# Substitutions in a minibinder against a Polyangiaceae DUSAM domain-containing protein

The target was a DUSAM domain-containing protein from Polyangiaceae, and the sequence used may represent one domain of it. The binding site was largely helical, with nonpolar patches among charged and polar residues.

Target sequence: MARIDGPAYTGQISCNLDEVKDILVDLPPGGLRGARTDREGVDGVLGELAEVMPAHGNEAEIHGALYTRVVDATNHIDKLRIKERLLEKLLEVVRETRGKMVNNREDDIGAIAAKAEETARRQKKPELLALFEKTIRYRSEPARKALKTRKKNEQSTESIPPESNG

The starting minibinder had 65 residues, with two helices joined by a loop.

Starting sequence: MSREELELEQRRYERLARPVERGLRAAERRGDPSKNAREFYEAAQSMLANAQEQIQELRAERRRR

In silico complex, binder last:
Amino acid sequence: MARIDGPAYTGQISCNLDEVKDILVDLPPGGLRGARTDREGVDGVLGELAEVMPAHGNEAEIHGALYTRVVDATNHIDKLRIKERLLEKLLEVVRETRGKMVNNREDDIGAIAAKAEETARRQKKPELLALFEKTIRYRSEPARKALKTRKKNEQSTESIPPESNG
Amino acid sequence: MSREELELEQRRYERLARPVERGLRAAERRGDPSKNAREFYEAAQSMLANAQEQIQELRAERRRR
């Protein structure tokens, strides 16, 4: 792949969790296994409850504490969703930046290998090939693997000898 | 978030705020003095405050983009 270039990231570079710090949990591995998630229609349910509970919740004999828990959870979930989206973006930016640097470092390593080979040939300095042996071999390794894969595929696609006469 | 994603989130909170406001007005008209009714009213007030806060924060973020 050619060198990667792109615009500088200019967005937020940190995520502040102070407003949710008292409710954060650190579950063990697999701690959300089997956990229920929001189903389609949940926003409509929250809206209906918001509309009817203040005037009719007592008539329905529902405890205020029960609805208060729903509201508190909703407010916290909303704040956590915003933090989660920011953290996802930051993770994406970090991963993309690292990937760009890795890709471009591969290109630079290849250029070093190519220059060492060129200089060794032009100036008749075979000792440079020995000094840069791993780098030169590293540069050629993808092509060597592709050749091995092509030869393997050709061997596996060679026809089985026909058994039709015998 | 993109400008479009920020707008979608803002609209989500605006849609939630409307039934909350209607519920608060309905409770005021009913005038139930019980502790339980007060808890429902205070919970609805909390939800509206949060939605309004999120709307303000989303508008501010859209302006920065």

All structures and binding effects described here came from computation, and none was measured. Each mutant was built from and compared with the parent sequence, meaning the best design up to that point. Substitutions always refer to binder residues.

## M47->F

Binder M47, in helix 2, packed against target V71. The mutant outperformed the starting design by a wide margin in silico and became the parent sequence. F47 reached target L46, A50 and T74 as well as V71, while binder L16 gained packing on target D43 and binder E39 a hydrogen bond to target T68. Fuller coverage of the mostly nonpolar patch may have contributed to the gain.

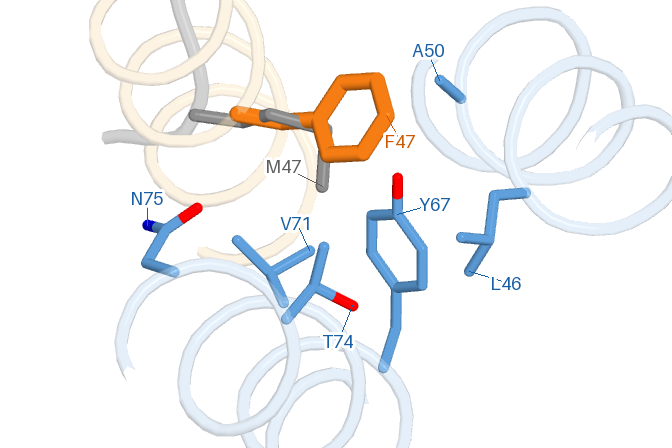
M47->F near target L46, A50, V71 and T74, with the old side chain gray, the new one orange and target residues blue. In every panel, a dashed line is a polar contact in that particular model; the discussion ignores those that don't recur across predictions.

## A26->P, A27->M, S46->P and R64->M

In helix 1, A26 grazed target A55 and A27 rested on target P54. In helix 2, S46 hydrogen-bonded to target N75 and R64 grazed target Q12. This mutant severely underperformed in silico, yielding no reliable pose. Proline lacks the backbone NH needed for helical hydrogen bonding, so both helices may have been disrupted, although no substitution was isolated.

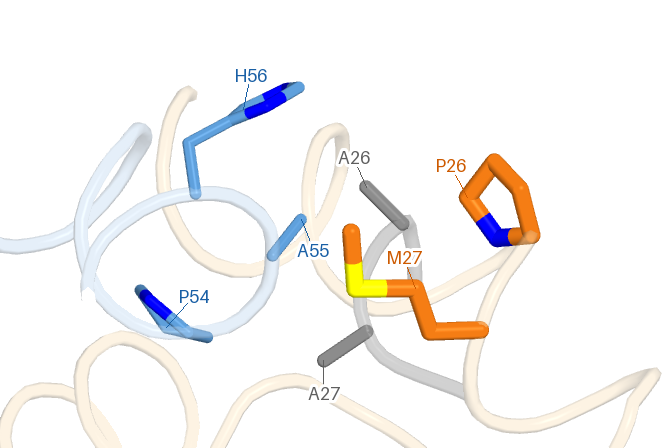
A27->M and A26->P, overlaid on the parent's pose, near target P54, A55 and H56.

## F47->N

Binder F47 covered target L46, A50, V71 and T74. With asparagine, performance in silico was about level, and the parent was retained. N47 kept only V71 from that patch but hydrogen-bonded to target Y67. Elsewhere, binder A44 gained packing on target P54. These contacts may have offset the losses, suggesting that an aromatic ring was not essential here.

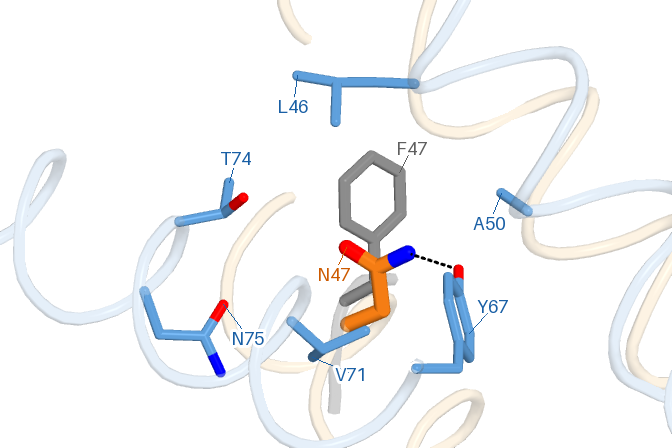
F47->N near target L46, A50, Y67, V71 and T74.

## R12->T, G23->D, N36->Q and L58->V

Binder R12 formed a salt bridge with target D43, and binder N36 hydrogen-bonded to target N58 and the backbone of I62 and G64. Binder G23 lay lightly against target A50, E51 and P54, and binder L58 against target R85. The combination greatly underperformed in silico, and its placement was uncertain. A lost salt bridge, an acid near target E51 or an overlong amide at position 36 could each have contributed.

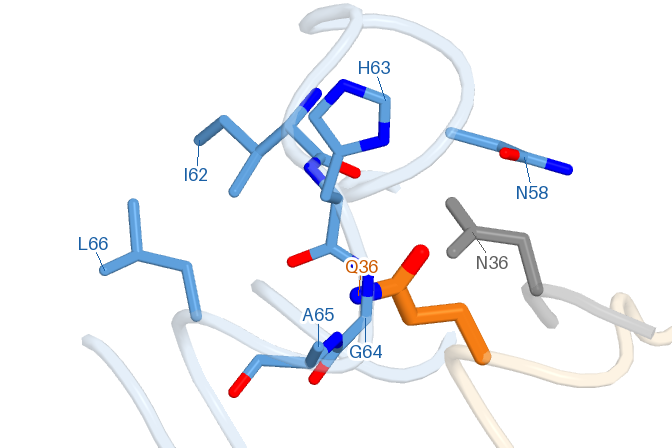
N36->Q, overlaid on the parent's pose, near target N58, I62, H63 and G64.

## A43->Y

Binder A43, in helix 2, sat against target Y67 and V71. Tyrosine here caused the mutant to underperform drastically in silico. No dependable pose emerged, probably because the ring could not fit where a methyl group had allowed the helices to approach closely.

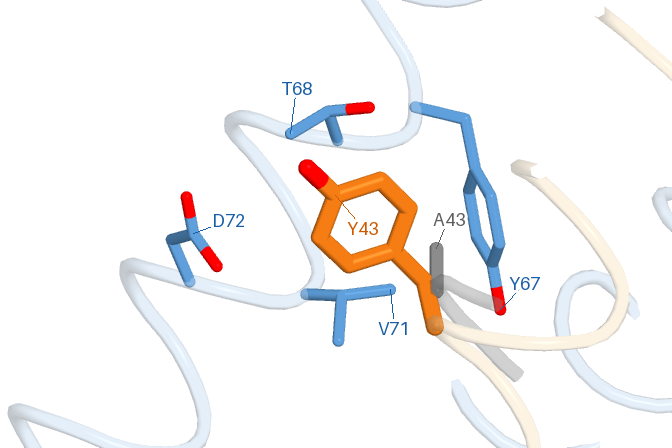
A43->Y near target Y67, T68, V71 and D72.

## Y13->K

In helix 1, Y13 both packed against and hydrogen-bonded to target D78. The lysine mutant underperformed in silico. K13 formed a salt bridge with D78, but binder E9 lost its bridge to target R81, and binder L16 and F47 lost packing on target D43 and L46, respectively. The rigid ring may have supported the surrounding interface better than a flexible cation.

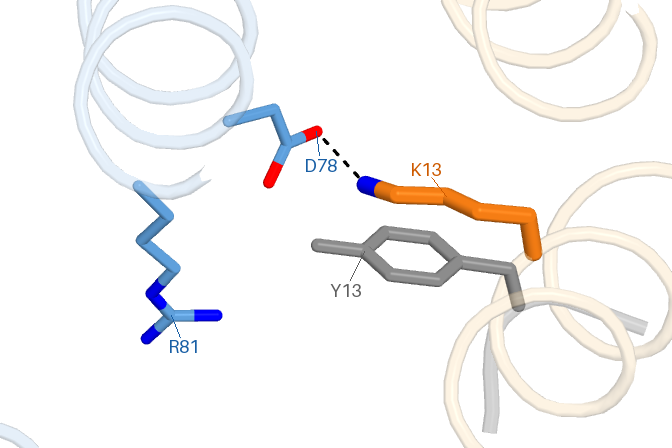
Y13->K near target D78 and R81.

## R22->E

Binder R22, in helix 1, lay against target E51 and formed a salt bridge with it. Reversing the charge gave a mutant that underperformed in silico. E22 placed a carboxylate close to that of E51, presumably turning attraction into repulsion.

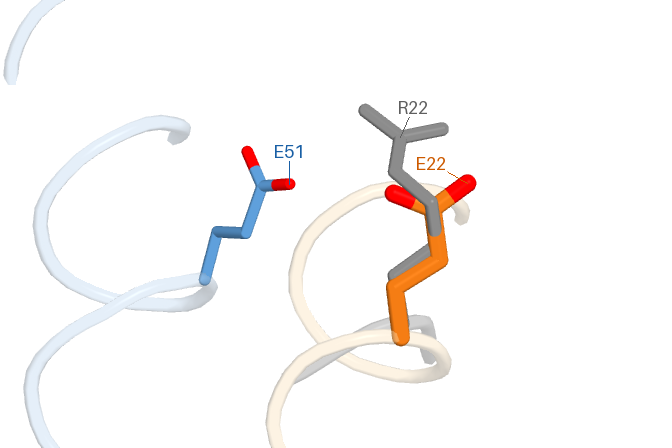
R22->E near target E51.

## F40->H

Binder F40, in helix 2, packed among target M53, G57, N58, I62, H63, G64 and Y67. In silico, this mutant outperformed the parent sequence, which it replaced. H40 gave up N58 and H63 but added a hydrogen bond to the I62 backbone. Binder A27, A43 and A44 gained packing, although the L16 and E39 contacts acquired with M47->F disappeared. A smaller, polar ring probably suited a pocket lined partly by backbone.

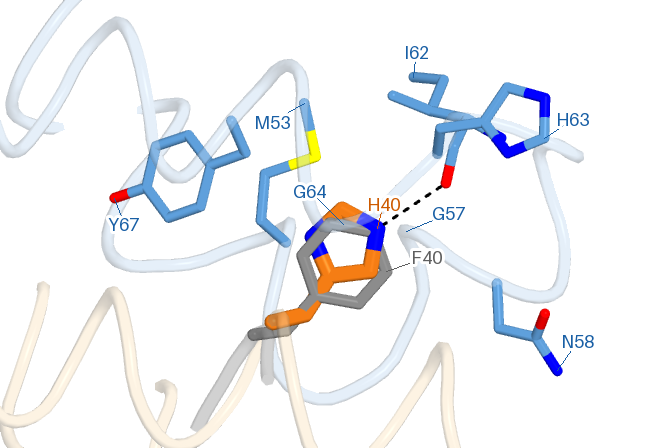
F40->H near target M53, G57, I62, G64 and Y67.

## M1->Q, R22->N, A27->M and E57->L

Binder M1 packed on target R85, binder A27 on target P54 and A55, and binder E57 on target I82, while binder R22 paired with target E51. The mutant underperformed badly in silico. Q1 and M27 kept their partners, but N22 and L57 scarcely reached theirs, and binder E61 lost its salt bridge to target R85. Losing the positive charge at position 22 was one plausible cause among several.

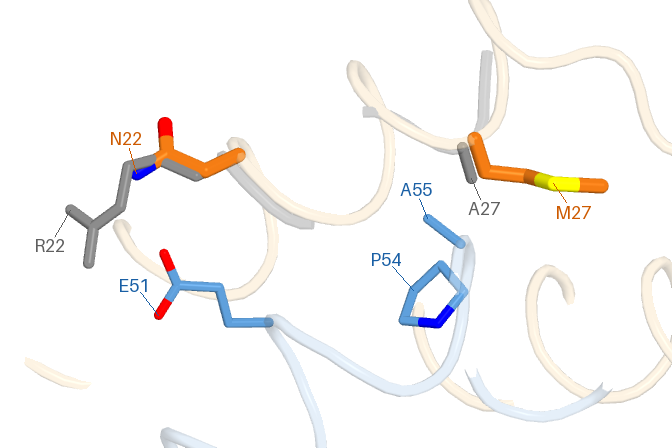
A27->M and R22->N near target E51, P54 and A55.

## A26->L, S34->N, E61->D and R64->K

The binder's loop residue S34 hydrogen-bonded to target N58, and binder E61 paired with target R85. Binder A26 and R64 only brushed target A55 and Q12, respectively. Together, these substitutions underperformed in silico. L26 packed on A55, D61 kept the salt bridge and K64 remained peripheral, but neither N34 nor binder D32 hydrogen-bonded to N58. The weakened loop network may have outweighed the added packing.

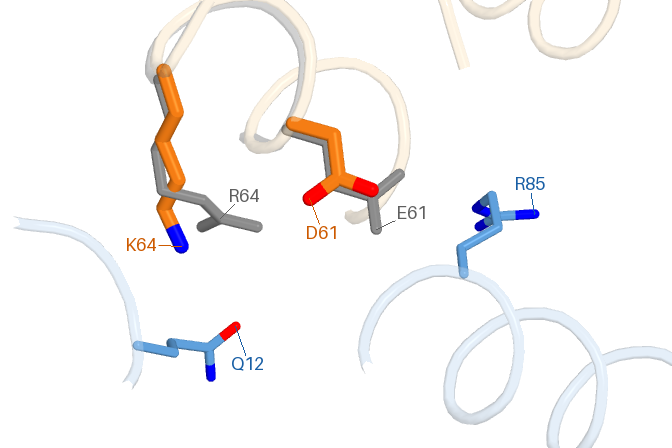
E61->D and R64->K near target Q12 and R85.

## R12->S, P19->I, R22->P and E57->D

Binder R12 and R22 formed salt bridges with target D43 and E51. Binder P19 rested on target G47 and E51, and binder E57 on target I82. In silico, the mutant underperformed heavily and could not be placed with confidence. Removing both bridges while introducing a proline at position 22 of helix 1 was a likely explanation.

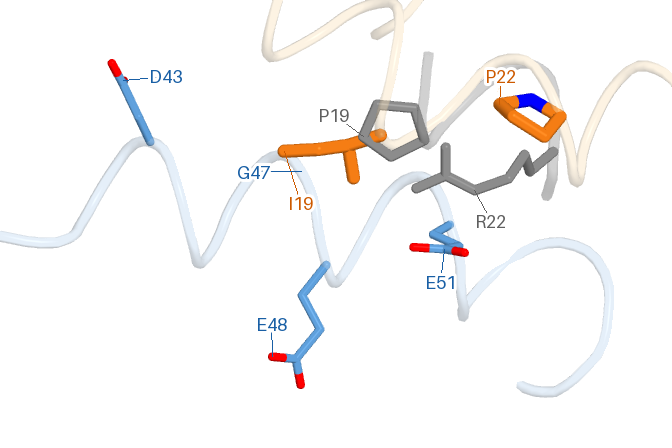
P19->I and R22->P, overlaid on the parent's pose, near target D43, G47 and E51.

## Y13->Q, L24->N, A26->S and E53->L

Binder Y13 engaged target D78, binder L24 and A26 skimmed target P54 and A55, and binder E53 lay near the like charge of target E19. This set underperformed by a large margin in silico, with no credible pose. Loss of the tyrosine may have mattered, as with Y13->K, and asparagine and serine may also have weakened helix 1.

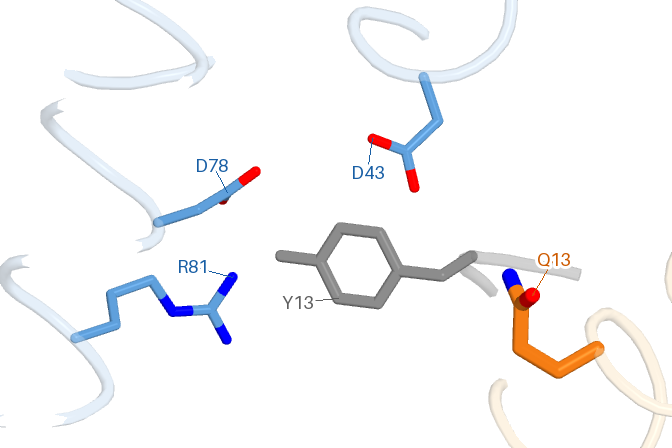
Y13->Q, overlaid on the parent's pose, near target D43, D78 and R81.

## M1->F, E39->K, F47->L and L58->P

Binder M1 and L58 touched target R85, the latter only lightly. Binder E39 packed on target G64 and A65 and hydrogen-bonded to the A65 backbone, and binder F47 covered the patch around target V71. The mutant underperformed sharply in silico. F1 and P58 made no lasting contact, K39 lost the hydrogen bond, and L47 kept only target V71 and T74. Since asparagine had been tolerated at position 47, reduced packing there was a doubtful sole explanation, and the helical proline may have contributed.

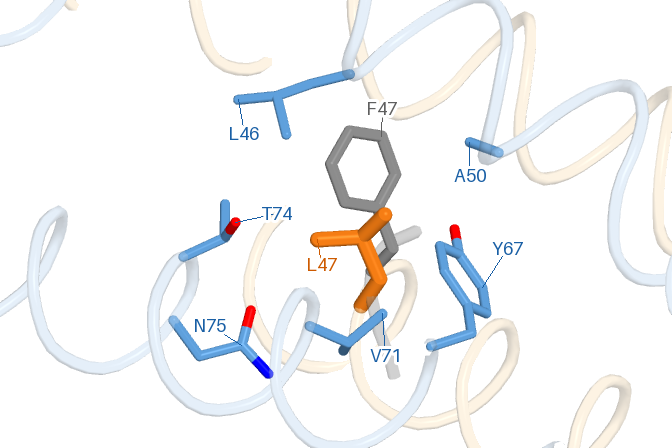
F47->L near target L46, A50, V71 and T74.

## R12->K

Binder R12, in helix 1, packed and paired with target D43, close to the like charge of target R81. Lysine neither outperformed nor underperformed appreciably in silico, so the parent stood. K12 reproduced these interactions, suggesting that either long cation could serve.

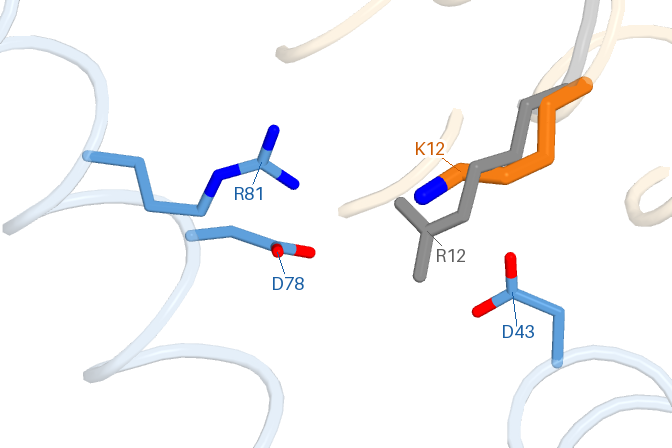
R12->K near target D43, D78 and R81.

## E9->D, V20->L, A37->V and H40->M

Binder E9 paired with target R81, binder V20 packed on target A50, and binder A37 grazed target P54 and N58. Binder H40 occupied the pocket beside target I62. The resulting mutant greatly underperformed in silico. D9 and L20 kept their partners and V37 packed on N58, but M40 lost the backbone hydrogen bond and the packing on target I62 and Y67. Poorer pocket filling or crowding by the enlarged side chains may have been responsible.

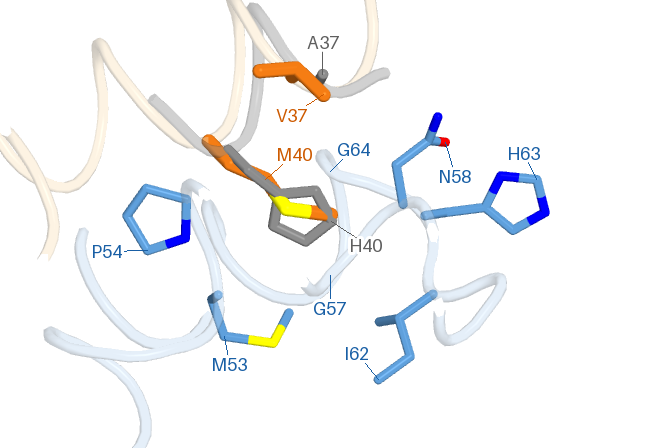
H40->M and A37->V near target M53, P54, G57, N58 and I62.

## R12->S

The parent's R12 supplied packing and a salt bridge to target D43. With serine as the sole change, the mutant underperformed in silico. S12 hardly reached D43, and binder Y13 lost its packing on target D78. Together with the lysine result, this suggested a need for length and positive charge.

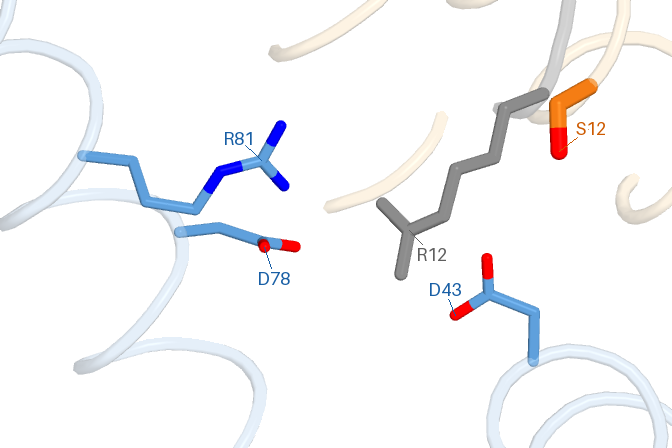
R12->S near target D43, D78 and R81.

## P19->A, V20->A, A37->S and E57->H

In helix 1, P19 packed on target G47 and E51, and V20 on target A50. In helix 2, A37 brushed target P54 and N58, and E57 packed on target I82. The mutant outperformed in silico and became the parent sequence. A19 kept only G47, A20 barely reached A50, and S37 and H57 preserved the earlier contacts. Binder L16 gained packing on target L46, while binder E61 lost its bridge to target R85. The contacts did not explain the gain. Replacing proline may have steadied helix 1, but no substitution was tested alone.

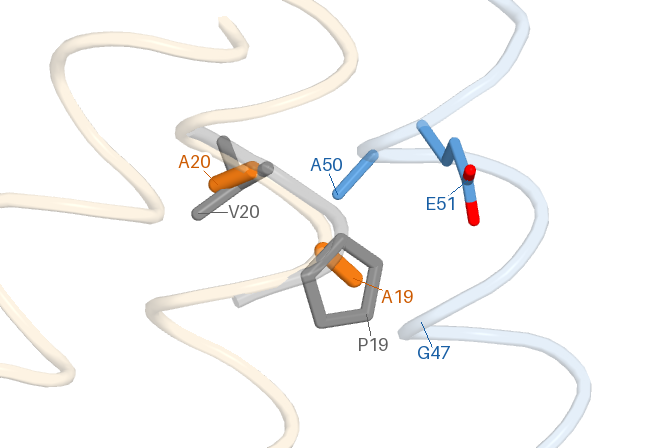
P19->A and V20->A near target G47, A50 and E51.

## A44->T

Binder A44, in helix 2, rested on target P54. The threonine mutant performed much like the parent in silico and was not carried forward. T44 added packing on target A50 and a hydrogen bond to target Y67, perhaps offset by threonine's lower helix propensity.

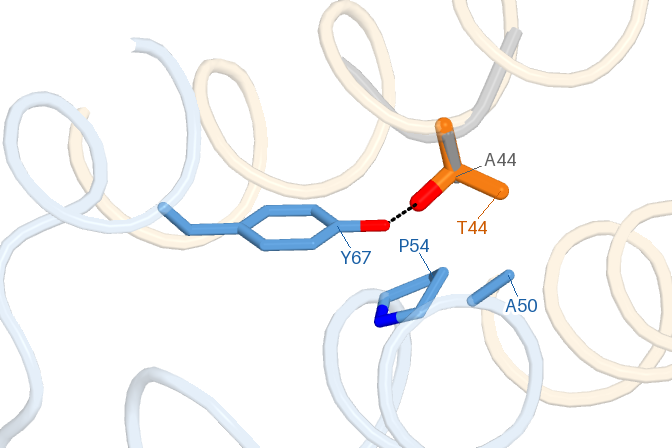
A44->T near target A50, P54 and Y67.

## The final design and what the predictions favored

The best design combined M47->F, F40->H, P19->A, V20->A, A37->S and E57->H. It far outperformed the starting design in silico, and its interface was predicted with confidence.

Final sequence: MSREELELEQRRYERLARAAERGLRAAERRGDPSKNSREHYEAAQSFLANAQEQIQHLRAERRRR

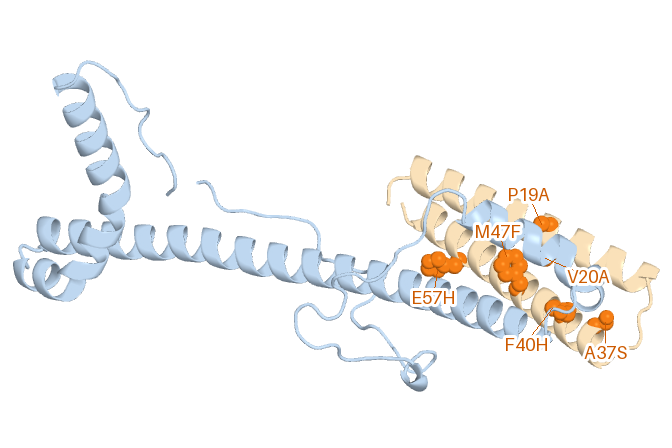
The final complex, with the target pale blue, the binder pale orange and side chains that differ from the start as orange spheres.

On binder helix 2, the predictions favored histidine at position 40, where it packed and hydrogen-bonded beside target I62, and small alanine over tyrosine at position 43, against target Y67 and V71. At position 47, phenylalanine was preferred to methionine, although asparagine, with a hydrogen bond to target Y67, did about as well.

On helix 1, they favored arginine or lysine at position 12 for target D43, tyrosine at 13 for target D78, and arginine at 22 for target E51. Alanines at 19 and 20 were favored only as part of a group. Binder D32, S34 and N36 hydrogen-bonded to target N58 in the best model, though none was varied alone.

The predictions argued against bulk at position 43, an acid at 22, a short neutral side chain at 12 and lysine at 13. Every mutant that introduced a helical proline also fared much worse, although each carried other substitutions.